Mutating a minibinder against a KaiC-like protein

The target is a KaiC-like domain-containing protein from Salinigranum.

Target sequence: MSGDRRAVRGEHGLSAVELLPRLKREGCNLLVSGAVSETTANRASQLLLGSADIERKRVLVRTEKTGPVDGLLPPGVSADDRDVRVVQYRPCPEDADPLASLARRVAEAVTALDSLSPPLVGGELRLVVTSLESILADHDVLAIEQFLRCVTDAVSGVRGMGHYRYADSRAGLSSLPTERLFDAFVDLRDTPDAGQRLSIPSRQSTDWLDL

Starting binder sequence: GSTEEELEEARRKFREIAEELMEAIENEEDERKLRRLYKEAIEIIAEYPDLPPEMRKELRPVEREAVNVILQ

Folding the sequences together gives this model.
């Protein structure tokens, strides 16, 4: 009986959960995607930006033109805190490469936070890029890929945790090398309940977890 | 086939491993220990097919705890 079980097994893969300690220790970049309400996306970002009870340094990369940042931040964290940097994408006609300019400002914000005393430890830096769809509308794929490589590299350089939001199915990003750009994927849903599901290539996804 | 006693023992062992997983997550133990424990829990389900296939959902609190501890 036991020997034949080995011959027929295969679908009992290891969960993405097993890798979470390494992702926190070494830093990671996560694609967060789903056609969900802003409320659901913001709940996921609040978790990923970390509770106010835990010391975190935060970079908010706003790619929408307007709107408050309040919904992104966990309760007890203000955009005015010295440990929060907001980098607003504001392209102007005179800028020949506005995504490169944005990436430089993001790297500067990360460096500024890493220069505080004490320096950043693994998992301490938290970064969000609020809307990939906002920059996909106006830039070619190579410019987007270069921007993402610059930002993901800056986050990895301090062993931080970055997440990059896309308000649709991640299948809509098939023109980008998402498995090379990102270490993990978070799928979001609104129905039947607001939820998230973590997956890593070659690992079994988590179940749907309430947000 | 498994007897009722064997299934009850398998359930107890599975839940003991789930508790050990929760403790390992709270102590922020490394990925190798989490991998080993998770594999042991899944192998019980594979070894005892008379257990409900939904028993894997009893690991959902472990997954939730891991996400909450690590991602925050």
């Amino acid at each position: 009986m036991s020997g034949d079980r080995r011959a027929v097994r295969g679908e009992h893969g290891l969960s993405a959960v097993e890798l979470l300690p390494r992702l926190k220790r070494e830093g990671c970049n996560l694609l967060v995607s789903g056609a969900v309400s802003e409320t659901t996306a913001n709940r996921a970002s609040q978790l990923l930006l970390g509770s106010a009870d835990i010391e975190r340094k935060r970079v908010l990369v706003r790619t929408e033109k307007t709107g408050p940042v309040d919904g992104l931040l966990p309760p007890g964290v203000s955009a005015d805190d010295r440990d929060v940097r907001v980098v607003q994408y504001r392209p102007c006609p005179e800028d020949a490469d506005p995504l490169a300019s944005l990436a430089r400002r993001v790297a500067e914000a990360v460096t500024a936070l890493d220069s505080l005393s004490p320096p950043l430890v693994g998992g301490e830096l938290r970064l969000v890029v609020t809307s990939l769809e906002s920059i996909l509308a106006d830039h070619d794929v190579l410019a987007i890929e270069q921007f993402l490589r610059c930002v993901t590299d800056a986050v990895s350089g301090v062993r931080g945790m970055g997440h990059y939001r896309y308000a649709d199915s991640r299948a809509g990003l098939s023109s980008l090398p998402t498995e090379r750009l990102f270490d993990a994927f978070v799928d979001l849903r609104d129905t039947p309940d607001a939820g998230q599901r973590l997956s890593i290539p070659s690992r079994q996804s988590t179940d749907w977890l309430d947000l | 086939g498994s007897t009722e006693e064997e299934l009850e023992e398998a359930r107890r062992k599975f839940r003991e491993i789930a508790e050990e997983l929760m403790e390992a997550i709270e102590n922020e133990e490394d990925e190798r220990k989490l991998r080993r424990l998770y594999k042991e829990a899944i192998e019980i389900i594979a070894e005892y097919p008379d257990l409900p296939p939904e028993m894997r959902k009893e690991l959902r609190p472990v997954e939730r705890e891991a996400v909450n501890v690590i991602l925050q």

All structures and binding changes here were predicted by computation, and none was confirmed by measurement.

The first mutant paired I42K with I70M and, according to the model, likely had no effect on binding. In the binder's second helix, K42 gained a hydrogen bond to the backbone of target G13. In the third, M70 kept isoleucine's contact with target L20 and P21 but lost K24. These changes may have offset each other. The starting design remained the reference, the best design so far.

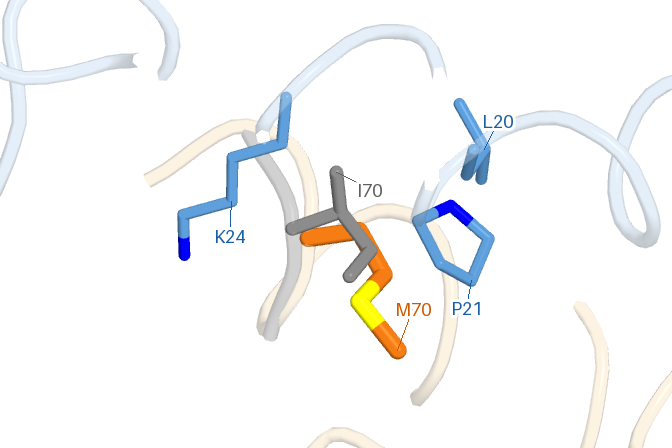
I70M near target L20, P21 and K24, with the old side chain in gray, the new one in orange and target residues in blue. The close-ups each come from a single predicted structure, whose polar contacts are dashed; the text goes by what most predictions agree on, which may be fewer bonds.

Introducing E31Q and R60K was predicted to lower binding. Binder E31 had rested against target R22 and formed a salt bridge with R25, whereas neutral glutamine touched L19 instead. K60 traded arginine's salt bridge with target D207 for a hydrogen bond to the W208 backbone. Either lost charge pair could have mattered.

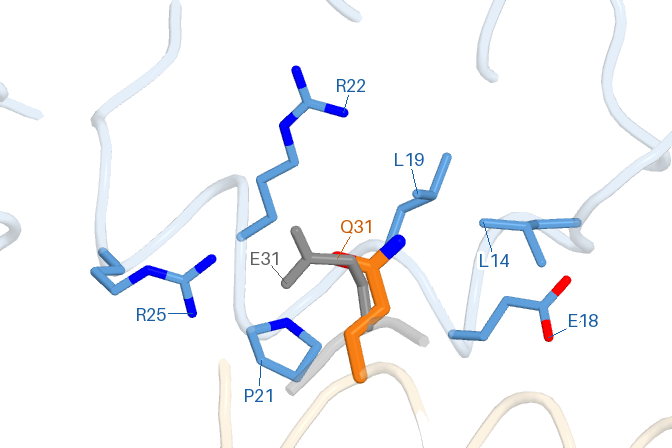
E31Q with target L19, R22 and R25.

Introduced into the reference, E31L and E63R produced a large loss in predicted binding. The model could not place this mutant reliably, so its contacts were unknown. Binder E63 had nestled against target V17, T206 and L209 and hydrogen-bonded to the D207 backbone, an arrangement that a longer, positive arginine might struggle to reproduce.

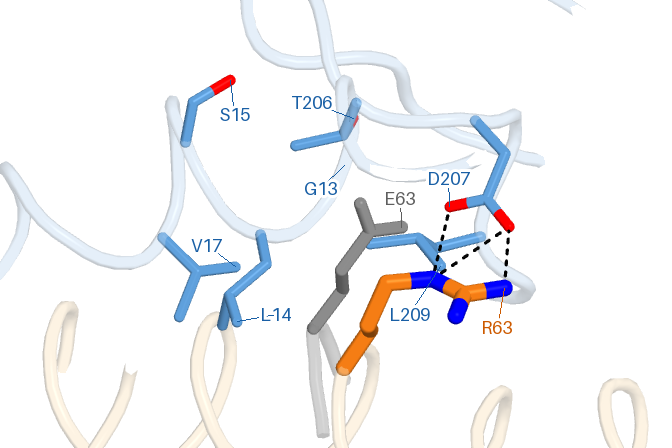
E63R with target V17, T206, D207 and L209.

With E31L and A46E came a decline in modelled binding. The binding position was again uncertain. Binder A46 had made no consistent target contact, so suspicion fell on leucine's inability to pair with target R25, though A46E could not be cleared.

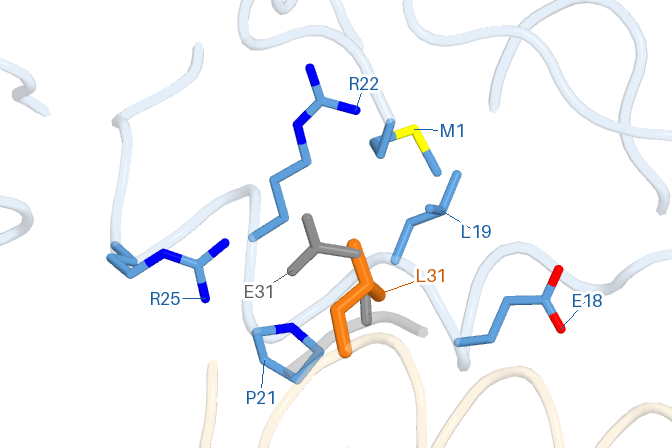
E31L with target P21, R22 and R25.

If tested, L71Y with Q72R would be expected to come out ahead of the reference. At the end of the binder's third helix, Y71 kept leucine's contact with target L48 and its backbone hydrogen bond to R126. It also reached L47 and Q196, hydrogen-bonding to the latter, as suits a large ring with a polar tip. R72 gave up target L47 but lay against I54, kept the backbone bond to target R56 and added one to S51. This broader grip apparently outweighed placing its positive charge near target K24. The pair became the new reference.

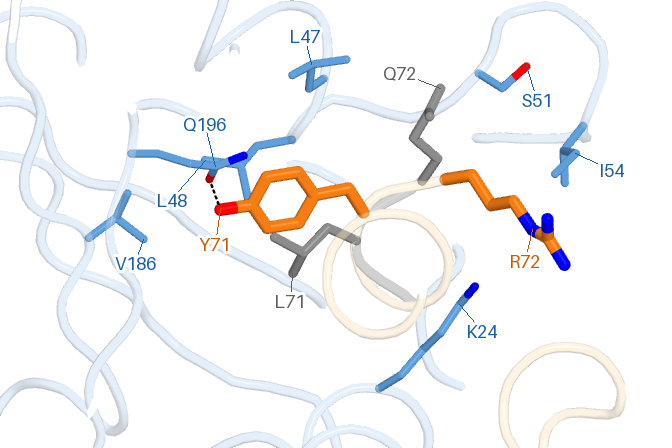
L71Y and Q72R with target K24, L47, L48, S51, I54 and Q196.

The model suggested that E28Q with E63S greatly diminished binding. Binder E28, in a loop, had only grazed target K24 in the reference, so it seemed to have little to lose. The short S63 kept target L209 but lost V17, T206 and the hydrogen bond to D207, making it the likelier cause.

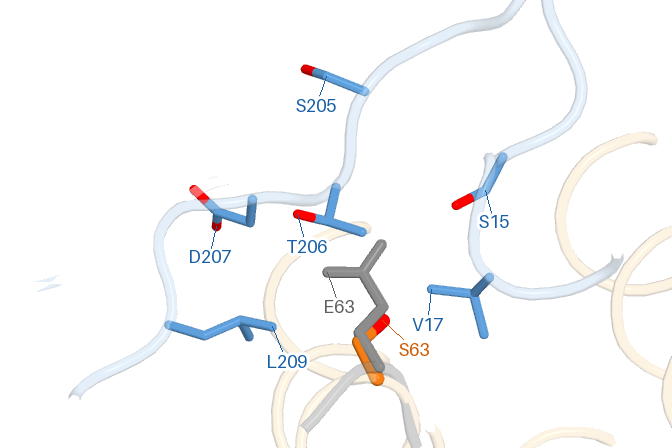
E63S with target V17, T206, D207 and L209.

Introducing R64V and Y71N was expected to weaken binding. Binder position 64 made only glancing contact before and after. N71 still touched target L47 and gained a backbone bond to S51, but lost L48, Q196 and its bond to R126. Asparagine was probably too small to cover the patch that tyrosine had filled.

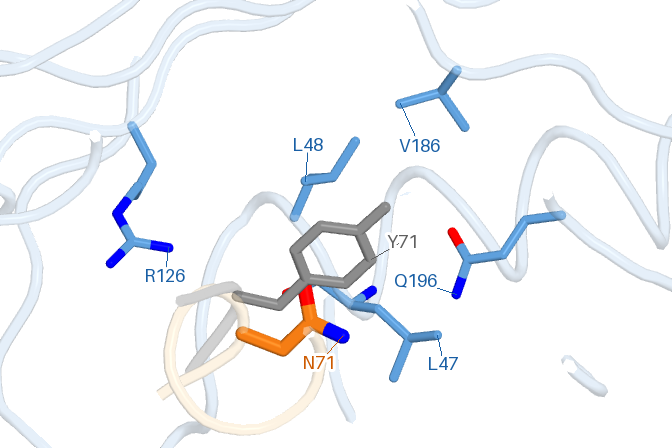
Y71N with target L47, L48, R126 and Q196.

Added to the reference, R60M and A66K caused a large drop in computed binding. M60 still lay against target D207, without the salt bridge, and K66 touched target V17 as alanine had. Elsewhere, binder E31 lost target R22 and binder L34 lost P21. A long, charged lysine beside a hydrophobic valine may have nudged the helices out of place.

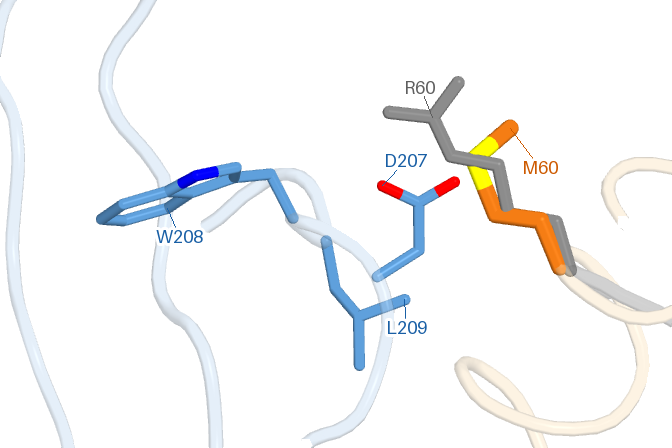
R60M with target D207, W208 and L209.

Combining E31Q with V69T brought a decline in predicted binding. T69 preserved the binder's backbone hydrogen bond to target K24, while Q31 lost both R22 and R25 and found no lasting replacement. This again suggested that the negative charge at binder position 31 was useful.

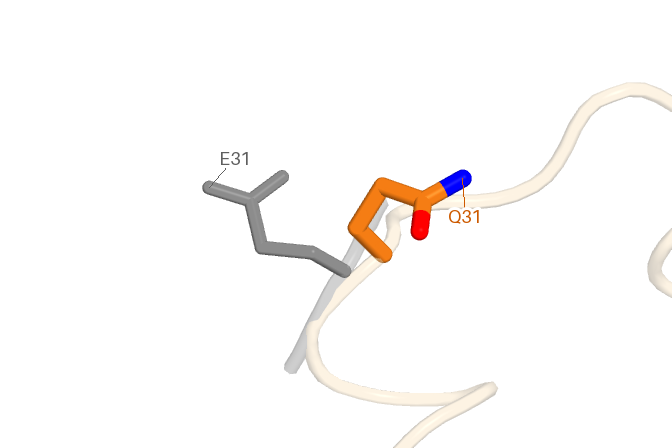
E31Q, with the old binder laid onto the new pose and no target residue close enough to be drawn.

In a test, P52E with R56M should beat the reference, the model indicated. Neither new residue in the binder's third helix made consistent target contact, and the old R56 had merely brushed target Q204. Binder Y38 gained contact with target V17, but the contacts offered no clear explanation. Both mutations were carried forward.

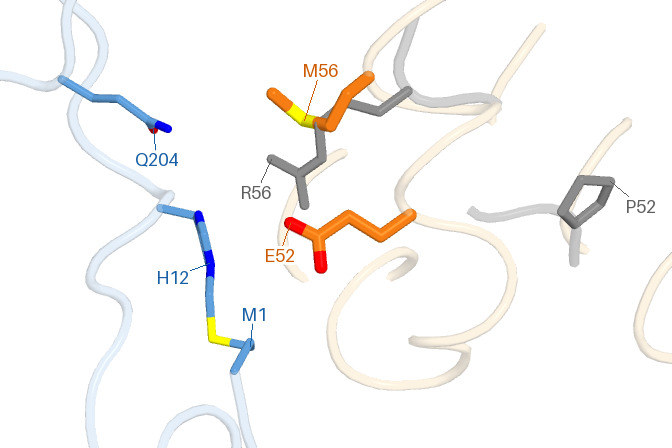
P52E and R56M with target M1, H12 and Q204.

By the model's account, A46V with R60I likely enhanced binding. Binder position 46 stayed off the interface, and I60 replaced the salt bridge to target D207 with simple side-chain contact. That bridge was therefore dispensable here, which cast more suspicion on the partners of R60K and R60M in the earlier mutants. The contacts did not explain the gain, and neither mutation could claim it alone. This became the reference.

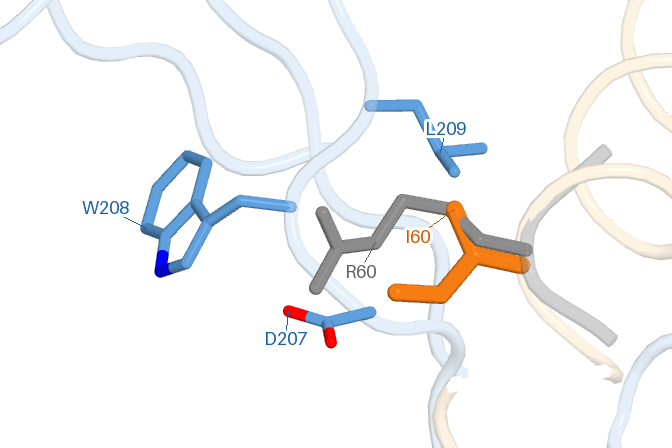
R60I with target D207, W208 and L209.

Introducing E31D and V67N was predicted to lower binding sharply. The shorter D31 kept the salt bridge with target R25 but lost R22, so reach may have mattered as well as charge. N67 still touched target L209 and added a hydrogen bond to Q196, but put a polar amide against a hydrophobic side chain. Nearby, binder I70 lost target K24 and M161.

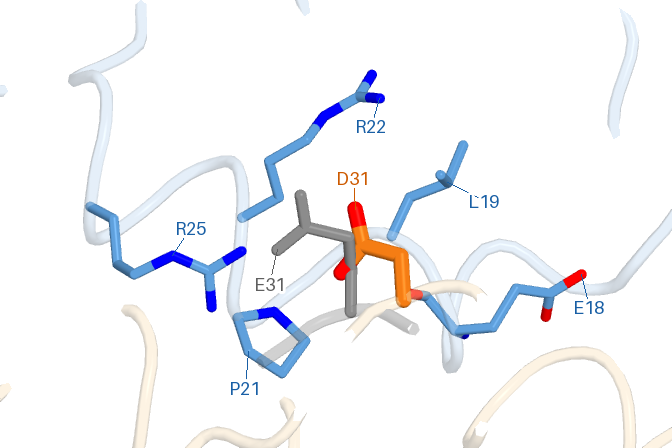
E31D with target R22 and R25.

Placed in the reference, E31Y and V67L produced a large loss in modelled binding. Y31 leaned on target R22 but could not form the salt bridge with R25. L67 extended beyond target L209 to L20, Q196 and L198. More contact did not rescue the mutant, perhaps because leucine crowded a site suited to valine.

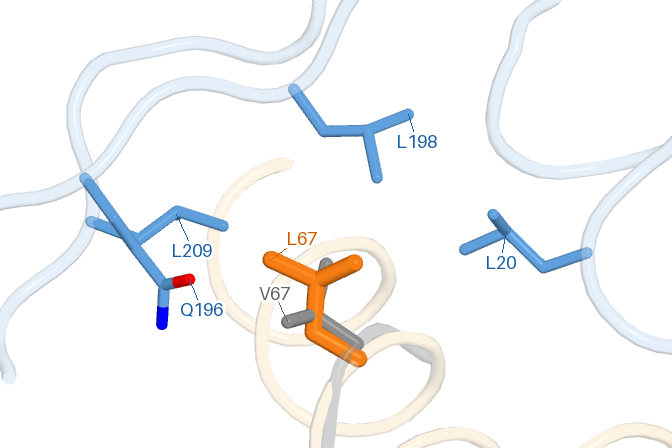
V67L with target L20, Q196, L198 and L209.

The combination of R35L and R64F gave a fall in expected binding. L35, in the binder's second helix, still touched target E18 but lost arginine's salt bridge to it. F64 made firmer contact with target L209 and D210, which apparently failed to compensate.

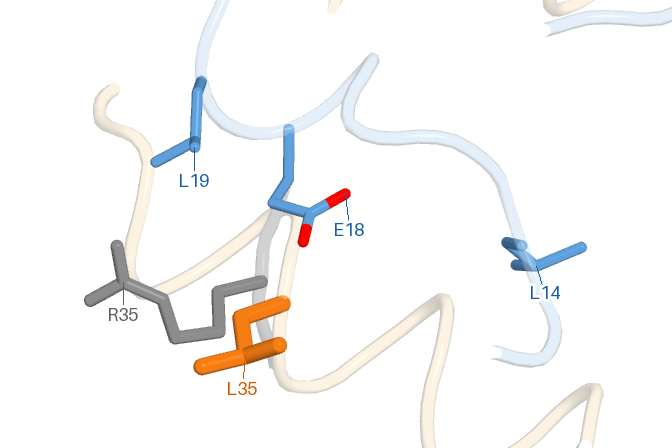
R35L with target L14, E18 and L19.

If tested, L34F with V67T would be predicted to finish far behind the reference. F34 kept leucine's contacts with target E18 and P21 and reached V17, which binder A66 no longer touched. T67, close to valine in shape but polar, only skimmed target L20, Q196 and L209. Crowding by the ring or a looser fit at 67 could have been responsible.

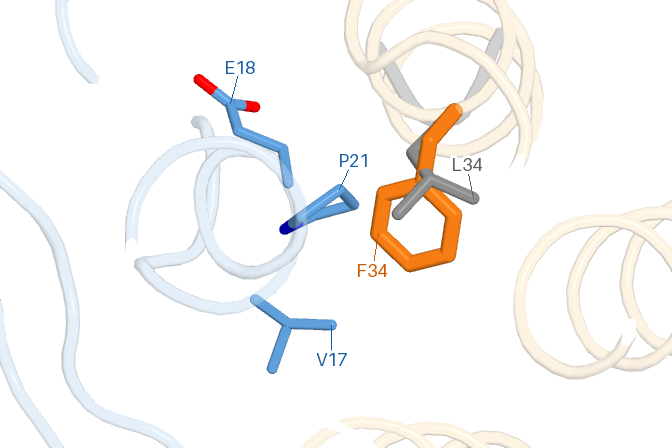
L34F with target V17, E18 and P21.

The best design overall carried A46V, P52E, R56M, R60I, L71Y and Q72R. It was predicted to bind far better than the starting design, with a confidently modelled interface.

Final binder sequence: GSTEEELEEARRKFREIAEELMEAIENEEDERKLRRLYKEAIEIIVEYPDLEPEMMKELIPVEREAVNVIYR

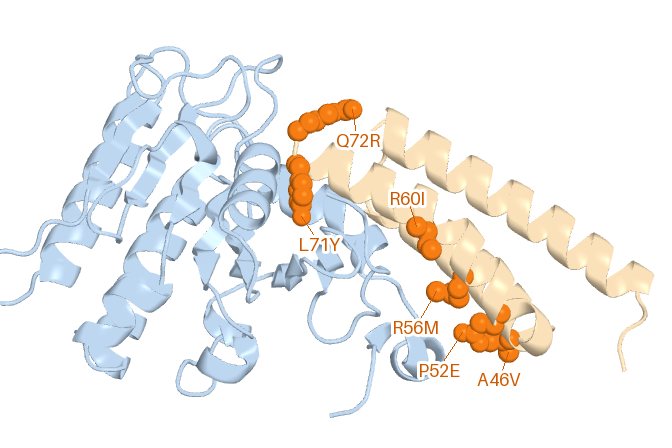
The final complex, with the target in pale blue, the binder in pale orange and side chains that differ from the start as orange spheres.

Since mutations came in pairs, preferences at single positions remain inferences. On the binder's second helix, the predictions favored glutamate at 31 for target R22 and R25, leucine at 34 against E18 and P21, and arginine at 35 opposite E18. On the third, they favored glutamate at 63 for the target's D207 backbone, small alanine at 66 against V17, and valine at 67 against L209. Isoleucine served at 60, and either isoleucine or methionine at 70 beside target L20. At the binder's tip, they favored tyrosine at 71 across target L47, L48 and Q196, together with arginine at 72 beside I54.

The predictions argued against neutralizing or shortening binder E31, replacing E63, removing the charge at 35, enlarging 34 or 66, making 67 larger or polar, and putting a small polar residue at 71. Extra contacts were no guarantee of better predicted binding when they came with changes to these positions.